# Editing a minibinder against a YCII-related domain

The target is a YCII-related domain-containing protein from Actinomycetota, and the sequence shown may be one domain of it.

Target: MTKYVLMFHGGGSPEEPSPDVMERWMAWFGKLGNAVVDMGAPFGASASIASDGTPSEGTGPDPANGYTVIEAANLHDAVVMAKGCPGLGSGGSVKLYEAIQIG

Starting minibinder, 77 residues: SEEELEEIYKEALYEVMYVLMDAKKGKLSKEETIEELEYYINLMEEVKRESKDEELAEDIKGFIEFLKHQLRKVKSQ

The predicted pose of the binder on its target:
């Protein structure tokens, strides 16, 4: 099993989602079951550091709004699992990254 | 009825979200969080046993696995 970091982008997300939104996210996590390594969190403040060490606020265009970490056998399976994400129905998108285990 | 079992499942989804949120905010102790998670695991196992809807039972099975995973994480803290 390989870990995949799911980065959520776009969509509207208030600080306190409605009960219906929370139910849909929990149902998705429930369908994923043991594959949910880390439910994650919404993102707050962000910054970038250039190669010369210069900091700036934010991370550029299309910033991530939050993350979840899952386990799947391969990227194809991770994509299938991520398609159930409630954020997609709200106009958001998901970017998936394989977290390669070193050691 | 199967409709009542599904309502119990949906309510548990909602309630568990708040348990986990409250635990992260420090509003529940480790021991309180463990007790809440164990309660919902037992409740979901009972609902799963009573359900004749295979789709609902499979959804509940996944939720139980999720809850057990969360319980292990809390116990290891």
């Amino acid at each position: 099993m390989t870990k995949y970091v799911l980065m959520f982008h776009g969509g509207g997300s208030p600080e306190e989602p409605s009960p219906d939104v929370m139910e849909r996210w929990m149902a998705w996590f429930g369908k994923l079951g043991n594959a949910v390594v880390d439910m994650g969190a919404p993102f707050g403040a962000s910054a970038s550091i250039a190669s010369d060490g210069t900091p700036s606020e934010g991370t550029g265009p299309d910033p991530a709004n939050g993350y979840t970490v899952i386990e799947a056998a391969n990227l194809h399976d991770a994509v299938v699992m991520a398609k159930g994400c409630p954020g997609l129905g709200s106009g958001g998108s998901v970017k998936l990254y394989e977290a390669i285990q070193i050691g | 009825s199967e409709e009542e079992l599904e309502e119990i499942y949906k309510e548990a989804l909602y309630e568990v979200m708040y348990v986990l949120m409250d635990a992260k905010k420090g509003k529940l102790s480790k021991e309180e969080t463990i007790e809440e998670l164990e309660y919902y695991i037992n409740l979901m196992e009972e609902v799963k046993r009573e359900s004749k809807d295979e789709e609902l039972a499979e959804d509940i099975k996944g939720f139980i696995e999720f809850l057990k995973h969360q319980l292990r994480k809390v116990k290891s803290q």

The site spans a target helix, from Pro19 to Lys31, and the following loop, from Gly33 to Ala41. It offers nonpolar side chains such as Met22, Met26, Phe29, Val36 and Met39, the charges of Glu23 and Lys31, and loop backbone available for hydrogen bonding. The binder meets it with helices 1 and 3.

All structures and binding outcomes here are predicted by computer, not measured in a laboratory. Each round edits the best design so far and is judged against it.

## Round 1

The edits are lysine 10 to histidine and aspartate 59 to tyrosine, and the predicted binding verdict is much worse. Binder Lys10 lies against target Glu23, while binder Asp59 grazes target Lys31. The variant cannot be placed reliably on the target. Both edits remove a charge near an opposite one, which may explain the loss, but their effects cannot be separated.

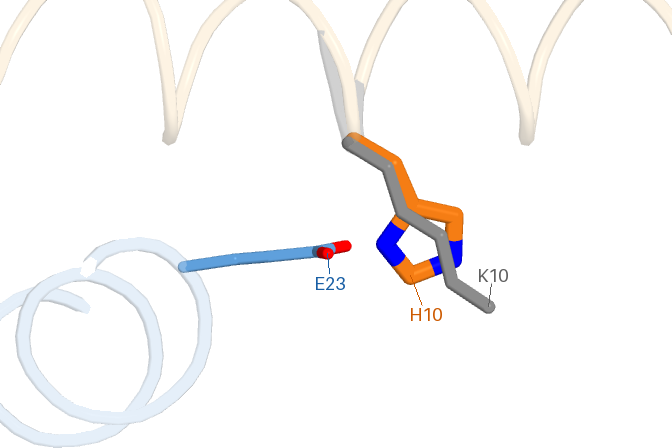
Lysine 10 to histidine, overlaid on the earlier design's pose, with the old side chain gray, the new one orange and target Glu23 blue. Dashes in these pictures mark polar contacts in a single prediction; the discussion ignores those that don't recur across predictions.

## Round 2

The binder bearing leucine 13 to valine and glutamate 65 to isoleucine is predicted to stick far less well than the starting design. Binder Leu13 nestles among target Glu23, Met26 and Ala27, and binder Glu65 rests on target Gly33. After the edits, no dependable arrangement emerges. Both replacements branch close to the backbone, which helices tend to disfavor, so either could contribute.

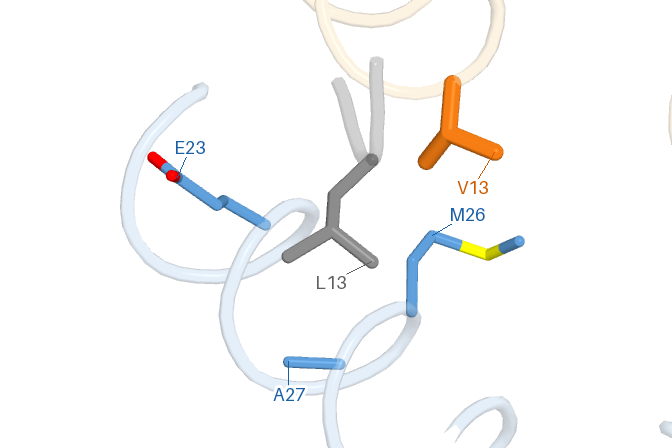
Leucine 13 to valine, beside target Glu23, Met26 and Ala27.

## Round 3

Consider lysine 24 to arginine, which improves predicted binding. Both side chains hydrogen-bond to the backbone of target Gly40, so no new partner explains the gain. Arginine's longer reach and broader hydrogen-bonding tip may make that bond easier to form. The edit is carried forward.

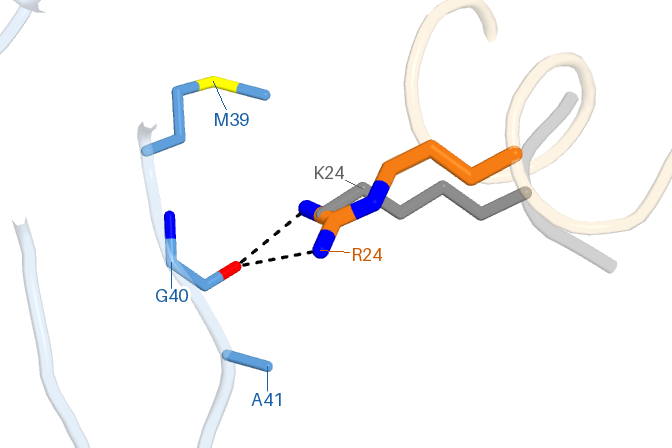
Lysine 24 to arginine, near target Met39, Gly40 and Ala41.

## Round 4

For phenylalanine 66 to histidine, the computed verdict is a large loss of binding. Binder Phe66 sits among target Met26, Phe29, Gly33, Val36 and Met39, where helix and loop form a nonpolar patch. With histidine, the binder's placement becomes uncertain. A smaller, polar ring probably fills this space poorly and is costlier to remove from water.

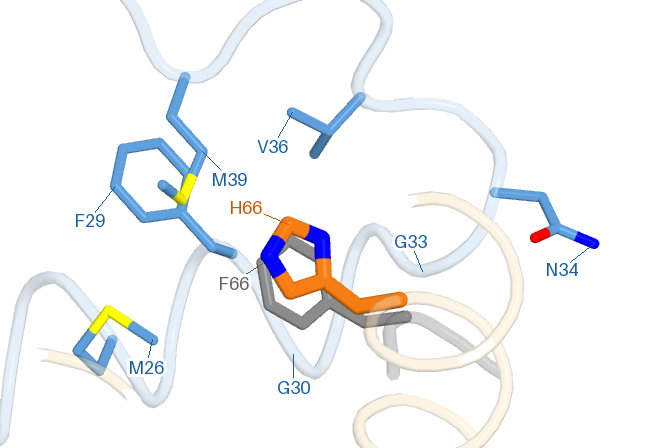
Phenylalanine 66 to histidine, among target residues including Met26, Phe29, Val36 and Met39.

## Round 5

With arginine 24 to threonine and aspartate 59 to glutamate, the binder is expected to hold far more weakly than the best design so far. Binder Thr24 loses arginine's hydrogen bond to target Gly40 and finds no lasting substitute. Binder Glu59 brushes target Lys31 just as aspartate does. Threonine's short reach is a plausible cause, although the pair does not isolate it.

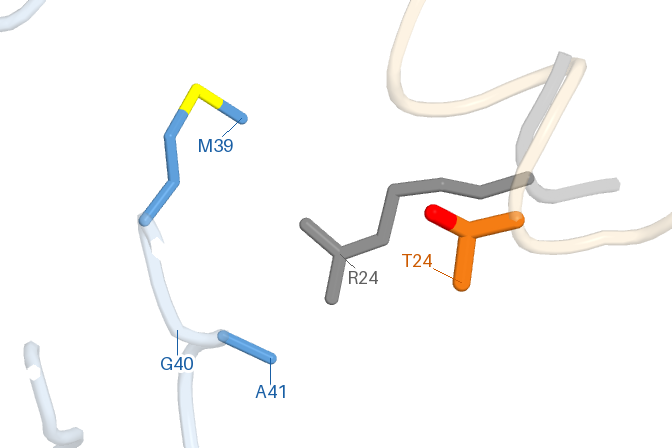
Arginine 24 to threonine, with target Met39, Gly40 and Ala41.

## Round 6

Consider leucine 13 to isoleucine, which sharply worsens modelled binding. Leucine's fit against target Glu23, Met26 and Ala27 gives way to a complex too uncertain to interpret. These side chains are equally large and similarly nonpolar, so shape is the likely issue: isoleucine branches one carbon nearer the backbone.

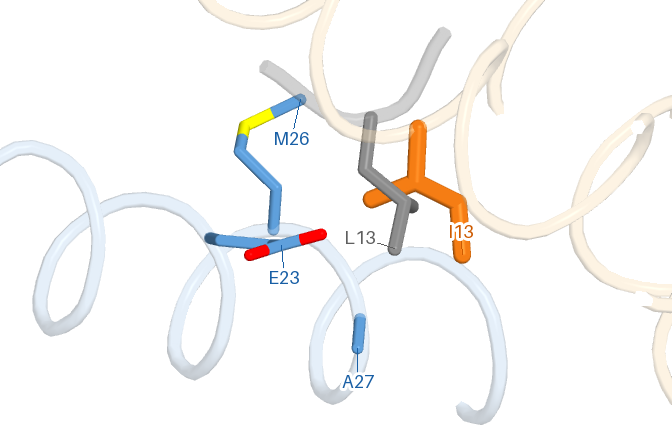
Leucine 13 to isoleucine, beside target Glu23, Met26 and Ala27.

## Round 7

The predicted binding verdict on arginine 24 to phenylalanine is worse. The hydrogen bond to the backbone of target Gly40 disappears, and the ring makes no consistent contact with the target. Bulk alone seems unable to replace a long hydrogen-bond donor.

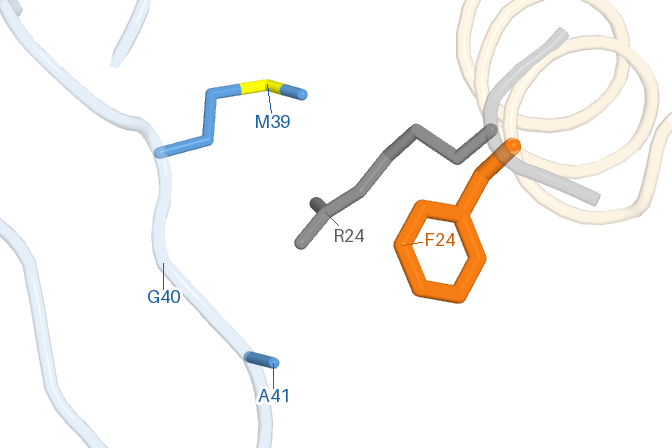
Arginine 24 to phenylalanine, near target Met39, Gly40 and Ala41.

## Round 8

The binder carrying methionine 17 to asparagine and aspartate 59 to alanine is predicted to stick much less well. Beforehand, binder Met17 covers target Met22 and Met26, while binder Asp59 only skims target Lys31. Afterward, there is no trustworthy bound structure. A short polar side chain facing two methionines is the more obvious suspect, but the alanine may contribute.

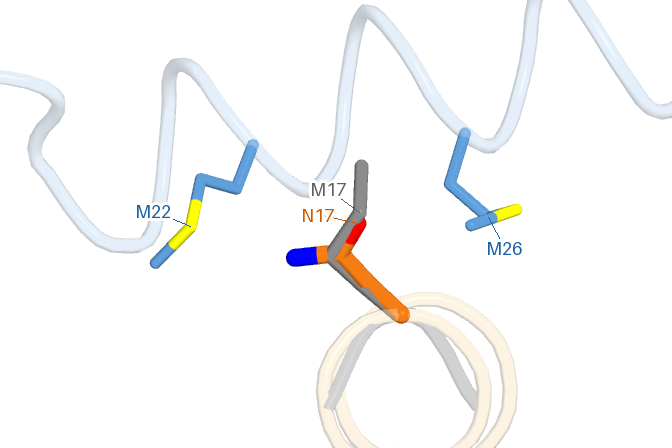
Methionine 17 to asparagine, overlaid on the earlier design's pose, with target Met22 and Met26.

## Round 9

Take phenylalanine 63 to tyrosine with lysine 73 to tyrosine, a pair that weakens predicted binding. Binder residue 63 keeps both its packing and its backbone hydrogen bond with target Gly30. Binder Tyr73, however, loses lysine's hydrogen bond to the backbone of target Val37 and gains nothing stable. That suggests, without proving, that position 73 is responsible.

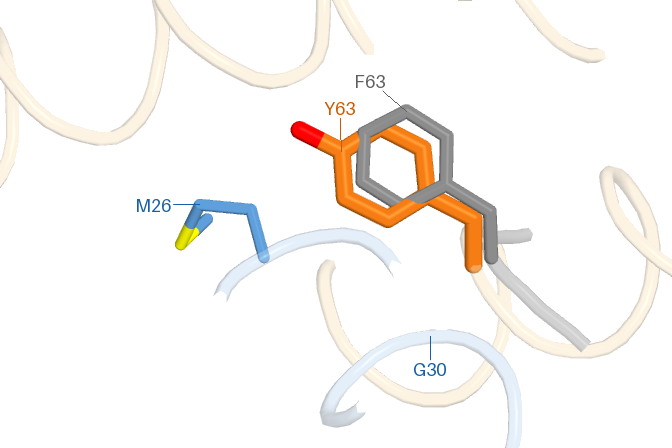
Phenylalanine 63 to tyrosine, beside target Met26 and Gly30.

## Round 10

For tyrosine 14 to phenylalanine with phenylalanine 63 to alanine, the computed verdict is much poorer binding. Binder Tyr14 leans on target Pro19, and binder Phe63 on target Gly30, but the variant's position is unresolved. Losing a whole ring could disturb the interface or the binder's own core more than losing a hydroxyl, though neither edit is tested alone.

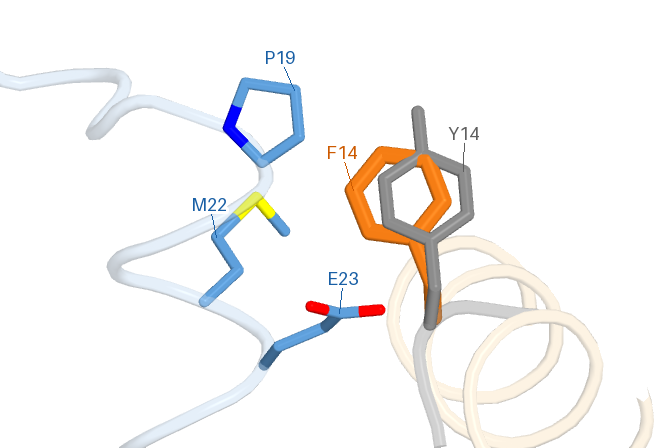
Tyrosine 14 to phenylalanine, near target Pro19, Met22 and Glu23.

## Round 11

The binder bearing leucine 13 to glutamate and phenylalanine 66 to methionine is expected to stick far worse than the best design so far. Both original residues touch target Met26, and no reliable complex remains once they are replaced. Glutamate brings a like charge toward target Glu23, while methionine puts a flexible chain where a flat ring fills the nonpolar patch. Either could be costly.

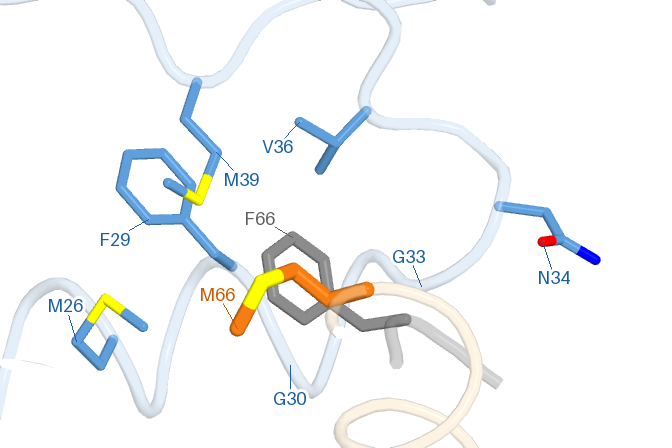
Phenylalanine 66 to methionine, among target residues including Met26, Phe29, Val36 and Met39.

## Round 12

Consider leucine 13 to methionine, which lowers predicted binding. Binder Met13 still meets target Glu23, Met26 and Ala27, and binder Tyr14 even gains contact with target Met22. The contacts therefore do not explain the decline. Flexible methionine may adapt to the space better than isoleucine does, yet pay more than leucine for being held still.

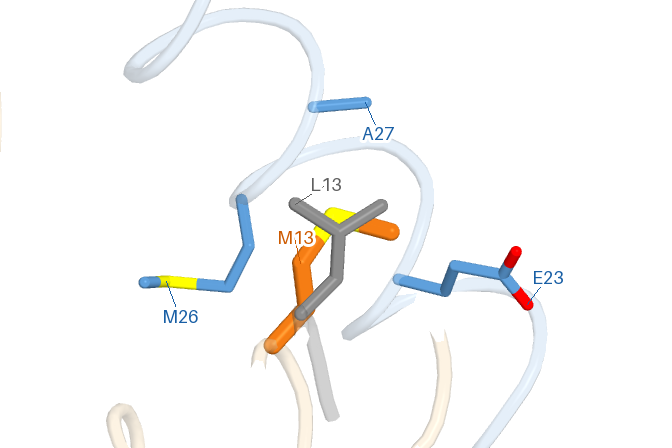
Leucine 13 to methionine, beside target Glu23, Met26 and Ala27.

## Round 13

On leucine 13 to glutamine with glycine 62 to lysine, the modelled verdict is a steep drop in binding. Binder Leu13 fits against the target helix, and binder Gly62 lies just within reach of target Gly30 and Gly33. The variant has no convincing placement. Glutamine may be too polar for target Met26 and Ala27, or lysine may crowd a close approach.

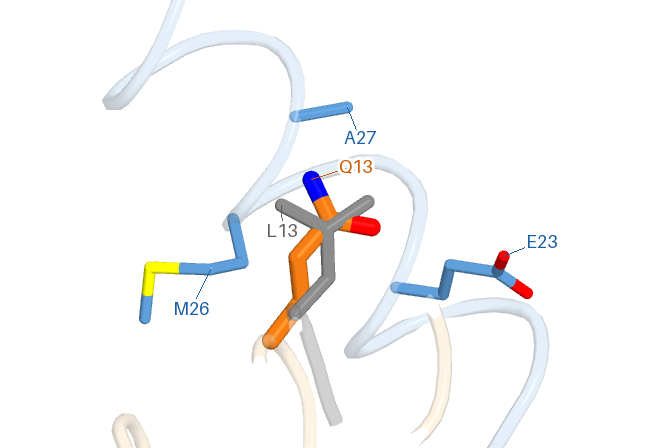
Leucine 13 to glutamine, with target Glu23, Met26 and Ala27.

## Round 14

The binder bearing lysine 73 to asparagine is predicted to stick better than the best design so far. Binder Asn73 preserves the hydrogen bond to the backbone of target Val37. Meanwhile, target Asn34 gains packing from binder Glu65 and a hydrogen bond from binder His69, and binder Tyr14 reaches target Met22. Making the same bond with a shorter side chain may let helix 3 settle closer to the loop. Asn73 is carried forward alongside Arg24.

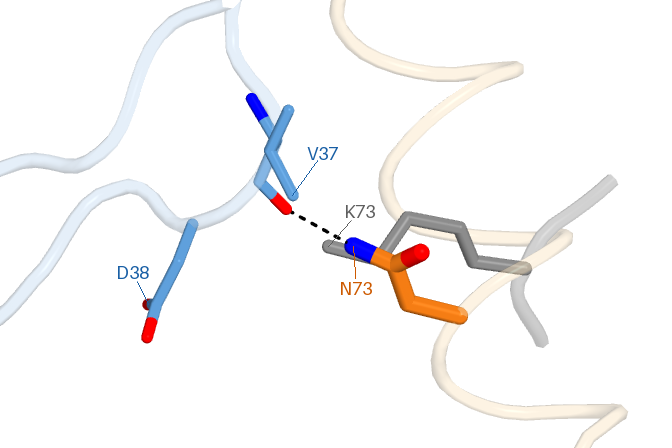
Lysine 73 to asparagine, near target Val37 and Asp38.

## Round 15

Take lysine 10 to arginine, which leaves predicted binding about the same. Lysine rests against target Glu23, whereas arginine forms a salt bridge with it. Water competes for such charged groups, which may be why the bridge brings no clear gain. The binder keeps Lys10.

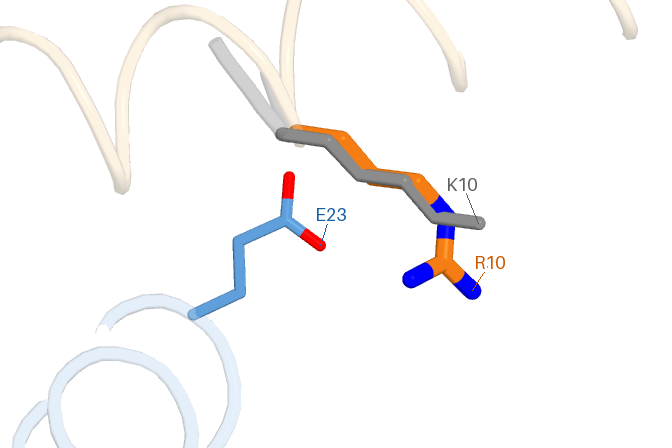
Lysine 10 to arginine, beside target Glu23.

## Round 16

The computed binding verdict on glutamate 65 to aspartate is essentially unchanged. Both side chains lie against target Gly33 and Asn34. With charge and contacts preserved, one carbon of length apparently matters little. Glu65 stays in the binder.

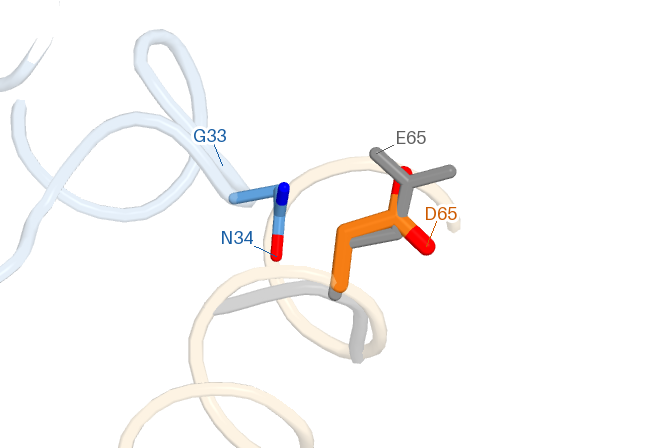
Glutamate 65 to aspartate, with target Gly33 and Asn34.

## Round 17

With arginine 24 to asparagine and glycine 62 to arginine, the binder is predicted to hold much less well. In the best design so far, Arg24 forms a salt bridge with target Asp38 and rests on target Gly40. Asparagine maintains neither contact.

Binder Arg62 now reaches target Lys31, and target Gly30 gains a backbone hydrogen bond with binder Phe63 and packing from binder Phe66. However, binder Tyr14 and Tyr18 leave target Met22, and binder Val16 leaves target Met26. The pair may tilt the binder toward helix 3 at the expense of helix 1.

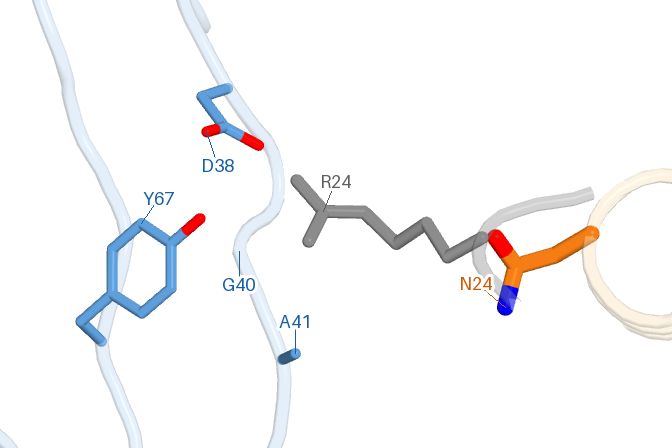
Arginine 24 to asparagine, near target Asp38, Gly40, Ala41 and Tyr67.

## Round 18

Consider tyrosine 14 to arginine with lysine 25 to alanine, which together improve predicted binding. Binder Arg14 keeps tyrosine's contact with target Pro19 and trades target Met22 for packing and a salt bridge with target Glu23. Binder Leu13, Met21 and Phe63 gain contacts with target Glu23, Met22 and Met26, respectively.

Binder residue 25 has no persistent target contact in either form. Arginine offers the more visible explanation, but alanine could help by stabilizing the helix, so neither earns sole credit. Both edits are kept.

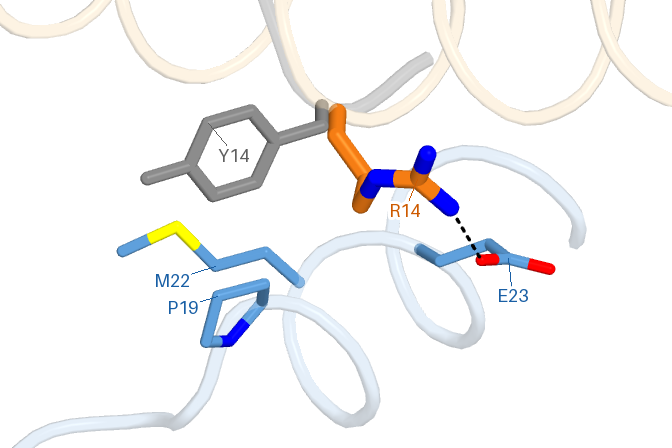
Tyrosine 14 to arginine, beside target Pro19, Met22 and Glu23.

## The final design

The best design overall is: SEEELEEIYKEALREVMYVLMDARAGKLSKEETIEELEYYINLMEEVKRESKDEELAEDIKGFIEFLKHQLRNVKSQ

It carries tyrosine 14 to arginine, lysine 24 to arginine, lysine 25 to alanine and lysine 73 to asparagine. Its predicted binding is far better than the starting design's, and its interface is modelled with confidence.

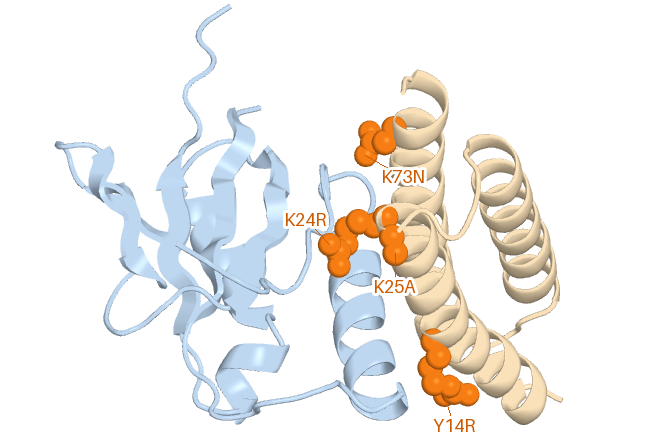
The whole final complex, with the target pale blue, the binder pale orange and the side chains that differ from the start as orange spheres.

## What this target wants from a binder

The predictions favor a closely fitted nonpolar center around target Met26, built from binder Leu13, Met17 and Phe66 and supported by Val16 and Phe63. The clearest evidence is at position 13, where even isoleucine and methionine fall short of leucine, and at 66, where histidine cannot replace phenylalanine. Evidence for Met17 and Phe63 comes from contacts and paired edits.

Along the target loop, the predictions favor hydrogen-bonding side chains of suitable length. Binder Asn73 bonds to the backbone of target Val37, and binder His69 engages target Asn34 and Val36. Arginine does best of the residues tried at binder position 24, although it is not among the final model's steady contacts.

At the charged edge, the predictions favor binder Arg14 facing target Glu23, tested only together with Ala25, and they tolerate like-charged swaps at binder positions 10 and 65. They argue against polar residues in the nonpolar center, branching near the backbone at 13, and short or aromatic side chains at 24.